Client: The target is a bacterial acetyl-CoA carboxylase biotin carboxyl carrier protein subunit: MDLKSPAVGKVLRVNVEVGAQVARGEEIMVIESMKVEIPIKSTTAGRIRELRVKAGDQVQRNVVLVVIEN

The starting minibinder is: SELREAYVRLLNEFIDRFRRAYEKGASPEELRKILSNFYREFVNLVEEFAENGEVDEEEIDALFDQAEEILKKFLRKILGIDD

In silico complex, binder last:
Amino acid sequence: MDLKSPAVGKVLRVNVEVGAQVARGEEIMVIESMKVEIPIKSTTAGRIRELRVKAGDQVQRNVVLVVIEN
Amino acid sequence: SELREAYVRLLNEFIDRFRRAYEKGASPEELRKILSNFYREFVNLVEEFAENGEVDEEEIDALFDQAEEILKKFLRKILGIDD
């Protein structure tokens, strides 16, 4: 399952590592869009398979941020 | 569309809240919080509709453009740089 950016912004921090188990609603990372912090929460329970971004990266809407195995 | 209707309700609530606070002399920090809450709620709204799988991506892009322009306009008003 691909977790995508909801908005154009910059990754402020990533709260998880590859291999971590996450619950539905768990904060994976935070982006800044229009100077507003937007928490990116997992839409499913699962294991982080891949992180495609790191803190400081600029992201467009709909880019894949995280791949979650479930 | 249901997304646009929900957005219009959200926008009207924001405008009312901002205007009332502004007229009562709310601090720039308080006004910025109202702006930030509006944008965060807007992003959440779009995500909710996207999760339901019934979204037009062009409509979403247009709504983001409008919301960003609204944020810029109201930010200028907070800073006293009003057109």
């Amino acid at each position: 399952m691909d977790l995508k950016s909801p908005a154009v912004g910059k990754v402020l921090r990533v709260n998880v590592e590859v291999g971590a188990q996450v619950a539905r609603g768990e904060e994976i990372m935070v982006i800044e869009s229009m100077k507003v912090e937007i928490p990116i929460k997992s839409t499913t329970a699962g294991r982080i398979r891949e992180l495609r971004v790191k803190a400081g990266d600029q992201v467009q809407r709909n880019v894949v941020l995280v791949v979650i195995e479930n | 569309s249901e997304l646009r209707e929900a957005y219009v309700r959200l926008l009207n609530e924001f405008i009312d809240r901002f205007r009332r606070a502004y007229e009562k002399g709310a601090s720039p920090e308080e006004l910025r919080k109202i702006l930030s809450n509006f944008y965060r709620e807007f992003v959440n709204l779009v995500e909710e509709f996207a999760e339901n799988g019934e979204v037009d991506e062009e409509e979403i892009d247009a709504l983001f453009d409008q919301a960003e322009e609204i944020l810029k306009k109201f930010l200028r008003k907070i800073l006293g740089i009003d057109d």

Consultant: Every structure and binding effect we discuss is a computational prediction, not a measurement.

Client: What do the binder changes F64V and L71R do in the first round?

Consultant: They come out far behind the start in the prediction. On binder helix 3, F64 lies against target A7 and R61, and L71 against target M34. The variant cannot be placed reliably. Shrinking one hydrophobic side chain and putting a charge in place of another could both hurt. The start remains our reference, the best design so far.

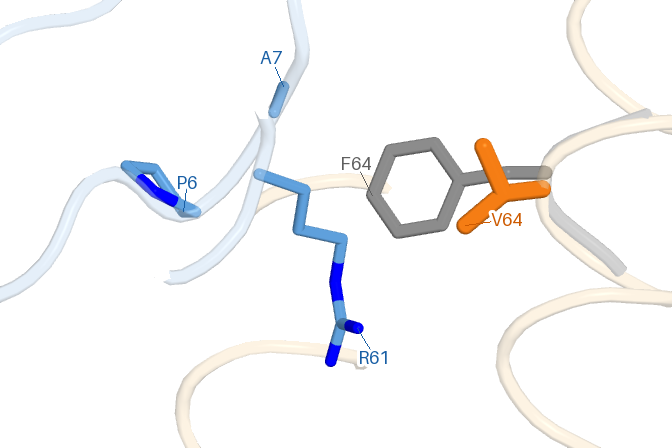
F64V overlaid on the reference pose near target P6, A7 and R61, with the old side chain gray, the new one orange and target residues blue. Dashes in these pictures mark polar contacts in a single prediction; the description keeps to bonds found in a majority of the models.

Client: What about Y39I with E68F?

Consultant: That pair ranks far lower. Binder Y39, on helix 2, hydrogen-bonds to target S33 and nestles against S33, M34, V36 and I38, while binder E68 meets M34. No dependable pose emerges. Isoleucine lacks tyrosine's ring and hydroxyl, a plausible cause, though E68F may contribute.

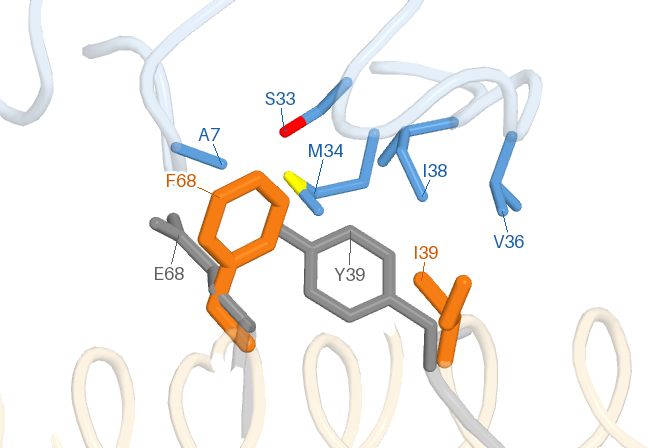
Y39I and E68F overlaid on the reference pose, with target A7, S33, M34, V36 and I38.

Client: And E47Q?

Consultant: It is expected to enhance affinity. E47, on binder helix 2, only grazes target P6, whereas Q47 settles against it. A neutral amide probably sits more easily than a charge beside proline's nonpolar ring. E47Q joins the reference.

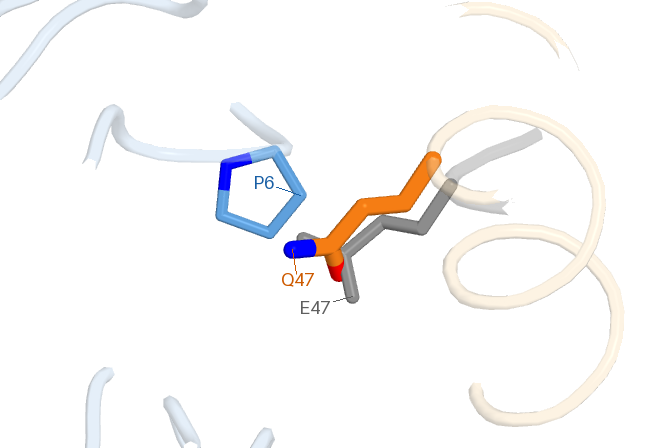
E47Q beside target P6.

Client: How does E51N fare?

Consultant: It ranks about level, so the reference stands. Either side chain at this helix 2 position only brushes target T43, which suggests there is little to gain or lose.

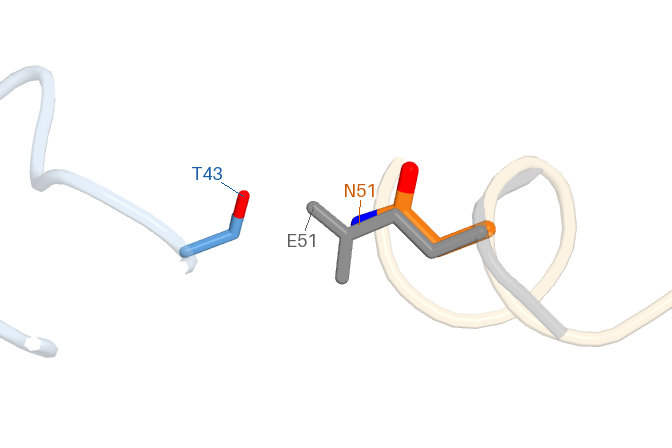
E51N near target T43.

Client: What happens with V43Y and I60Q?

Consultant: The predicted effect is strongly negative. Binder V43, on helix 2, fits against target P6, A7 and I38, and binder I60, on helix 3, leans on target R61. The variant has no trustworthy placement. Tyrosine may crowd that nonpolar patch, but its effect cannot be separated from glutamine's.

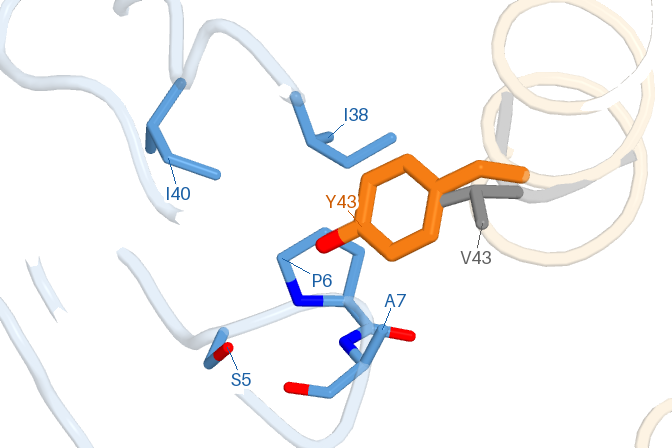
V43Y overlaid on the reference pose, among target S5, P6, A7, I38 and I40.

Client: And I60V together with L75Q?

Consultant: This is a better predicted binder, and both changes enter the reference. V60 keeps the contact with target R61. Farther along binder helix 3, L75 has no stable partner, while Q75 lightly touches target M34 and K35. Binder R40 loses its contact with target I38. Glutamine may suit an exposed edge better than leucine, but neither change can be credited alone.

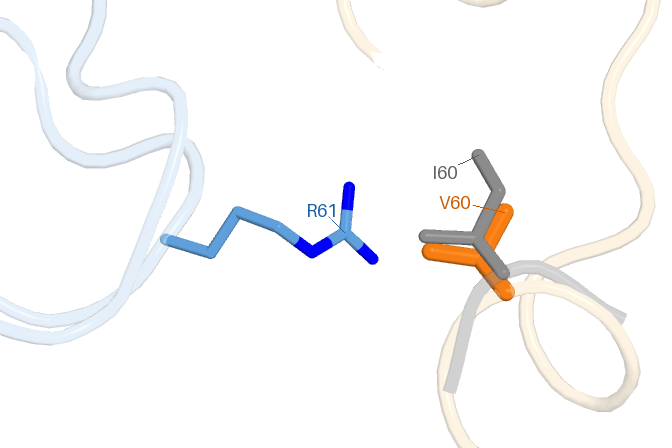
I60V beside target R61.

Client: What does the round with E57D and D61E show?

Consultant: Predicted affinity is essentially unchanged, and neither is kept. Both original helix 3 acids form salt bridges with target R61. D57 preserves its bridge, while E61 hardly reaches the arginine. Binder R40 gains contact with target V36 and I38, so either that compensates or the bridge from position 61 is dispensable.

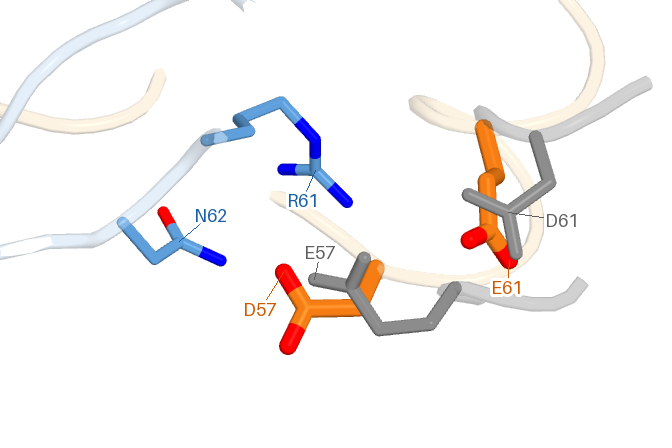
E57D and D61E with target R61 and N62.

Client: How about E68P and L71F?

Consultant: They rank far lower. Both positions still meet target M34, and binder F71 and R40 each gain contact with target V36, so the contacts don't explain the drop. Proline lacks the backbone hydrogen a helix relies on and may destabilize helix 3, although the bulkier F71 could also be responsible.

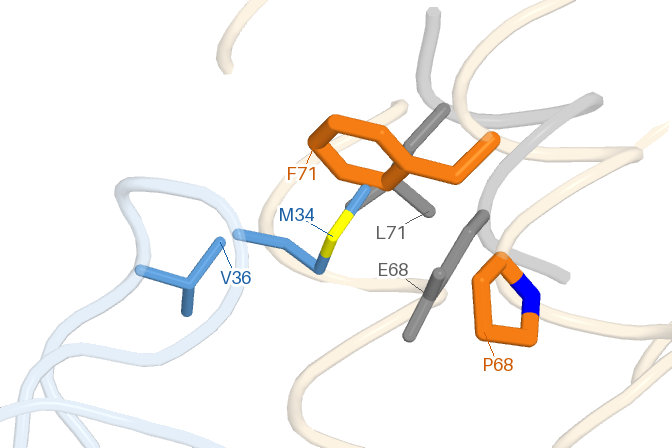
E68P and L71F with target M34 and V36.

Client: What does R40L do?

Consultant: Its predicted effect is neutral, so R40 stays. This helix 2 arginine hydrogen-bonds to the backbone of target E37. Leucine instead rests on target V36 and I38, while binder Y39 loses touch with I38. It looks like an even trade of polar for nonpolar contact.

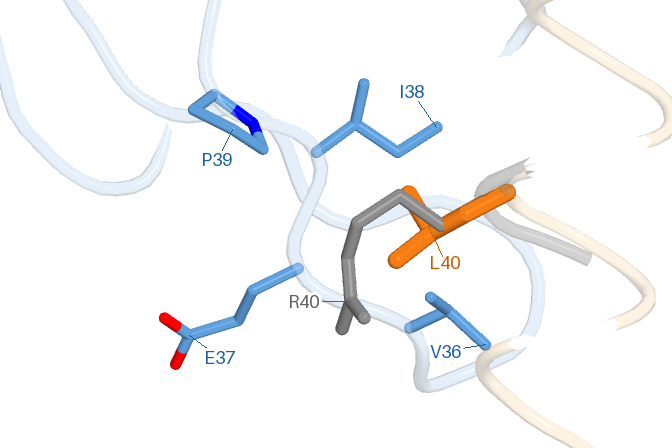
R40L with target V36, E37, I38 and P39.

Client: And F64I with E68W?

Consultant: They are expected to reduce affinity sharply. In the reference, binder F64 covers target A7 and R61, and binder E68 touches target M34. The variant yields no reliable pose. Branched isoleucine may be a poor substitute for a flat ring, or tryptophan may be too large.

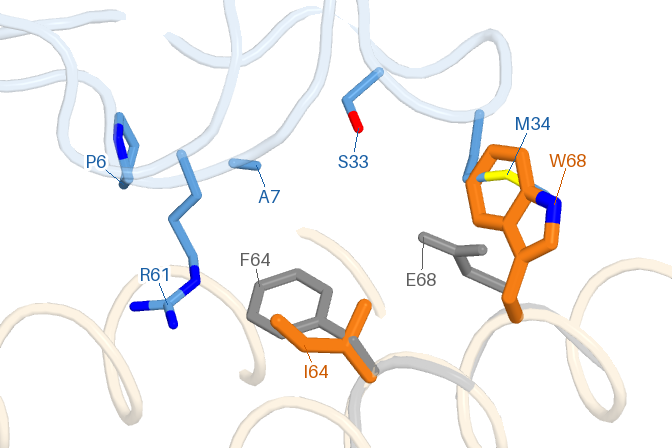
F64I and E68W overlaid on the reference pose, with target P6, A7, S33, M34 and R61.

Client: What comes of E68Y and K72E?

Consultant: They roughly tie with the reference in the prediction and are not adopted. Y68 maintains the contact with target M34, E72 gives up the one lysine makes there, and binder R40 picks up target I38. Position 68 apparently can accept an aromatic ring, though opposing effects could be cancelling.

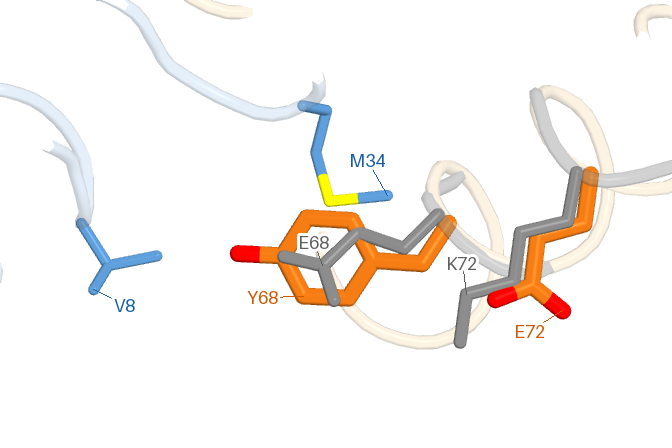
E68Y and K72E with target V8 and M34.

Client: How do V43I and E68N compare?

Consultant: They come out ahead in the prediction, and both join the reference. I43 holds target P6 and I38 but no longer A7, and N68 still meets target M34. Binder R40 gains target V36, while binder Y39 loses I38. A little more nonpolar bulk at 43 might fit better, or removing a charge beside methionine might help; this round cannot tell which.

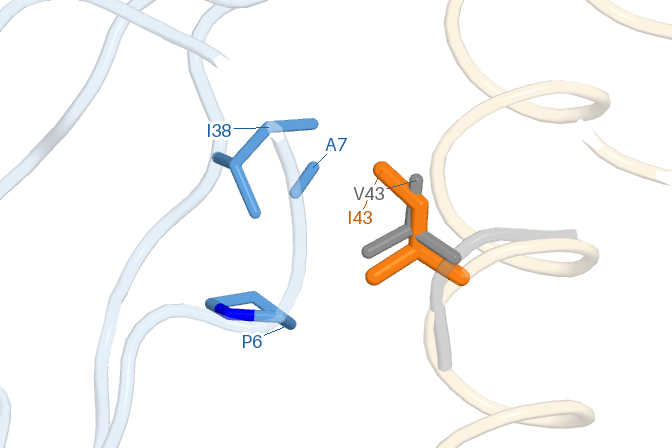
V43I with target P6, A7 and I38.

Client: What about D82A?

Consultant: The ranking hardly moves, and D82 stays. Neither residue, at the end of binder helix 3, makes lasting contact with the target, which probably explains it.

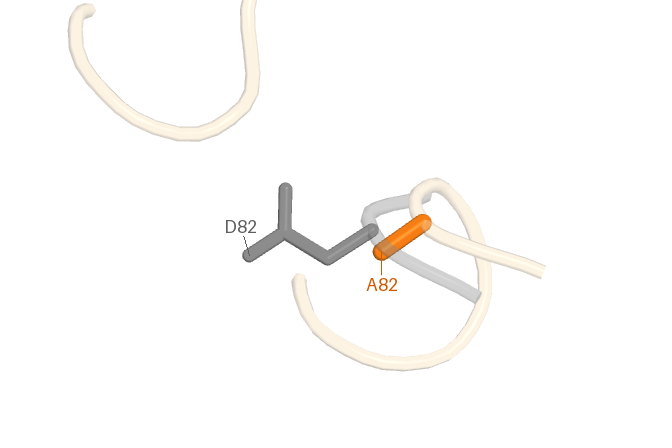
D82A, with no target residue near enough to draw.

Client: And I43W?

Consultant: That gives a far poorer predicted binder. Isoleucine fits against target P6 and I38, while the tryptophan variant finds no convincing placement. Because this change comes alone, it is clearer evidence that the patch lacks room for a large ring, consistent with the round containing V43Y.

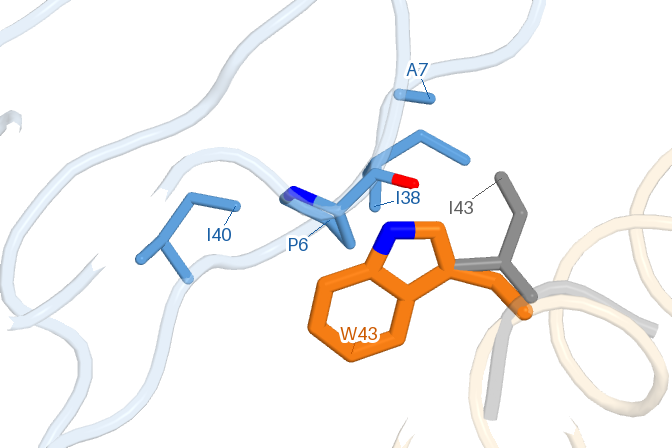
I43W overlaid on the reference pose, with target P6, A7, I38 and I40.

Client: What is the effect of F64L and L71I?

Consultant: The predicted effect is heavily negative. L64 retains target R61 but loses A7, and I71 still touches target M34. Binder Y39 and R40 gain target I38, R40 loses target V36, and binder D61 forms a salt bridge with target R61. Those gains don't rescue it. Losing the ring against A7 may be the cost, or isoleucine's branching may fit poorly at 71.

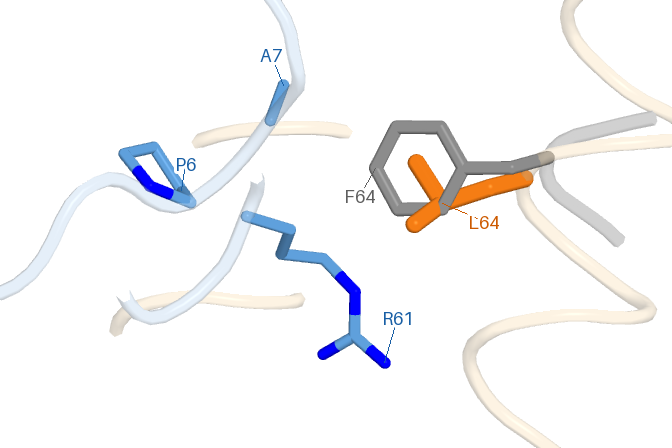
F64L with target P6, A7 and R61.

Client: How does S36G do?

Consultant: It ranks about the same and is not kept. Serine, on binder helix 2, rests against target V36, which glycine only skims, so that contact seems to contribute little.

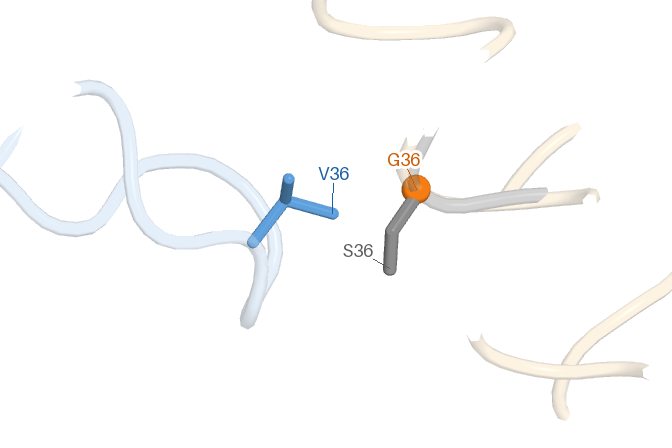
S36G beside target V36.

Client: Which design is best overall?

Consultant: The one carrying V43I, E47Q, I60V, E68N and L75Q, which ranks far higher than the start and has a confidently predicted interface: SELREAYVRLLNEFIDRFRRAYEKGASPEELRKILSNFYREFINLVQEFAENGEVDEEEVDALFDQANEILKKFQRKILGIDD

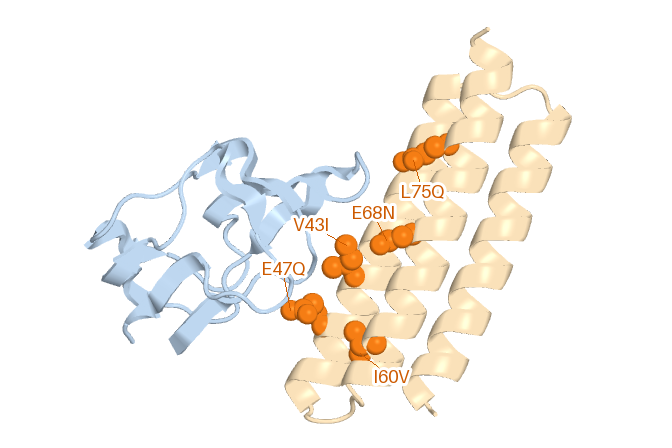
The final complex, with the target pale blue, the binder pale orange and side chains that differ from the start as orange spheres.

Client: So what does this target want from a binder?

Consultant: The predictions favor snug, mostly uncharged contact with target P6, A7, M34, V36 and I38. On binder helix 2, that means tyrosine at 39, covering target M34 and V36 and hydrogen-bonding to S33; a medium aliphatic residue at 43; and neutral glutamine at 47 against target P6. Position 40 accepts arginine or leucine.

On binder helix 3, they favor phenylalanine at 64 against target A7 and R61, and leucine at 71 against M34. Every variant altering either ranks far lower, though always with a second change present. An acid at 57 pairs with target R61. Amides at 68 and 75 appear to suit the surroundings of target M34, whose backbone accepts a hydrogen bond from binder Q75 in the final model, but both amides, like V60, arrive in paired changes.

The changes tried at binder 36, 51 and 82 make little predicted difference. The predictions argue against large rings at 43 and, less directly, against losing the rings at 39 and 64, a charge at 71, or proline within helix 3.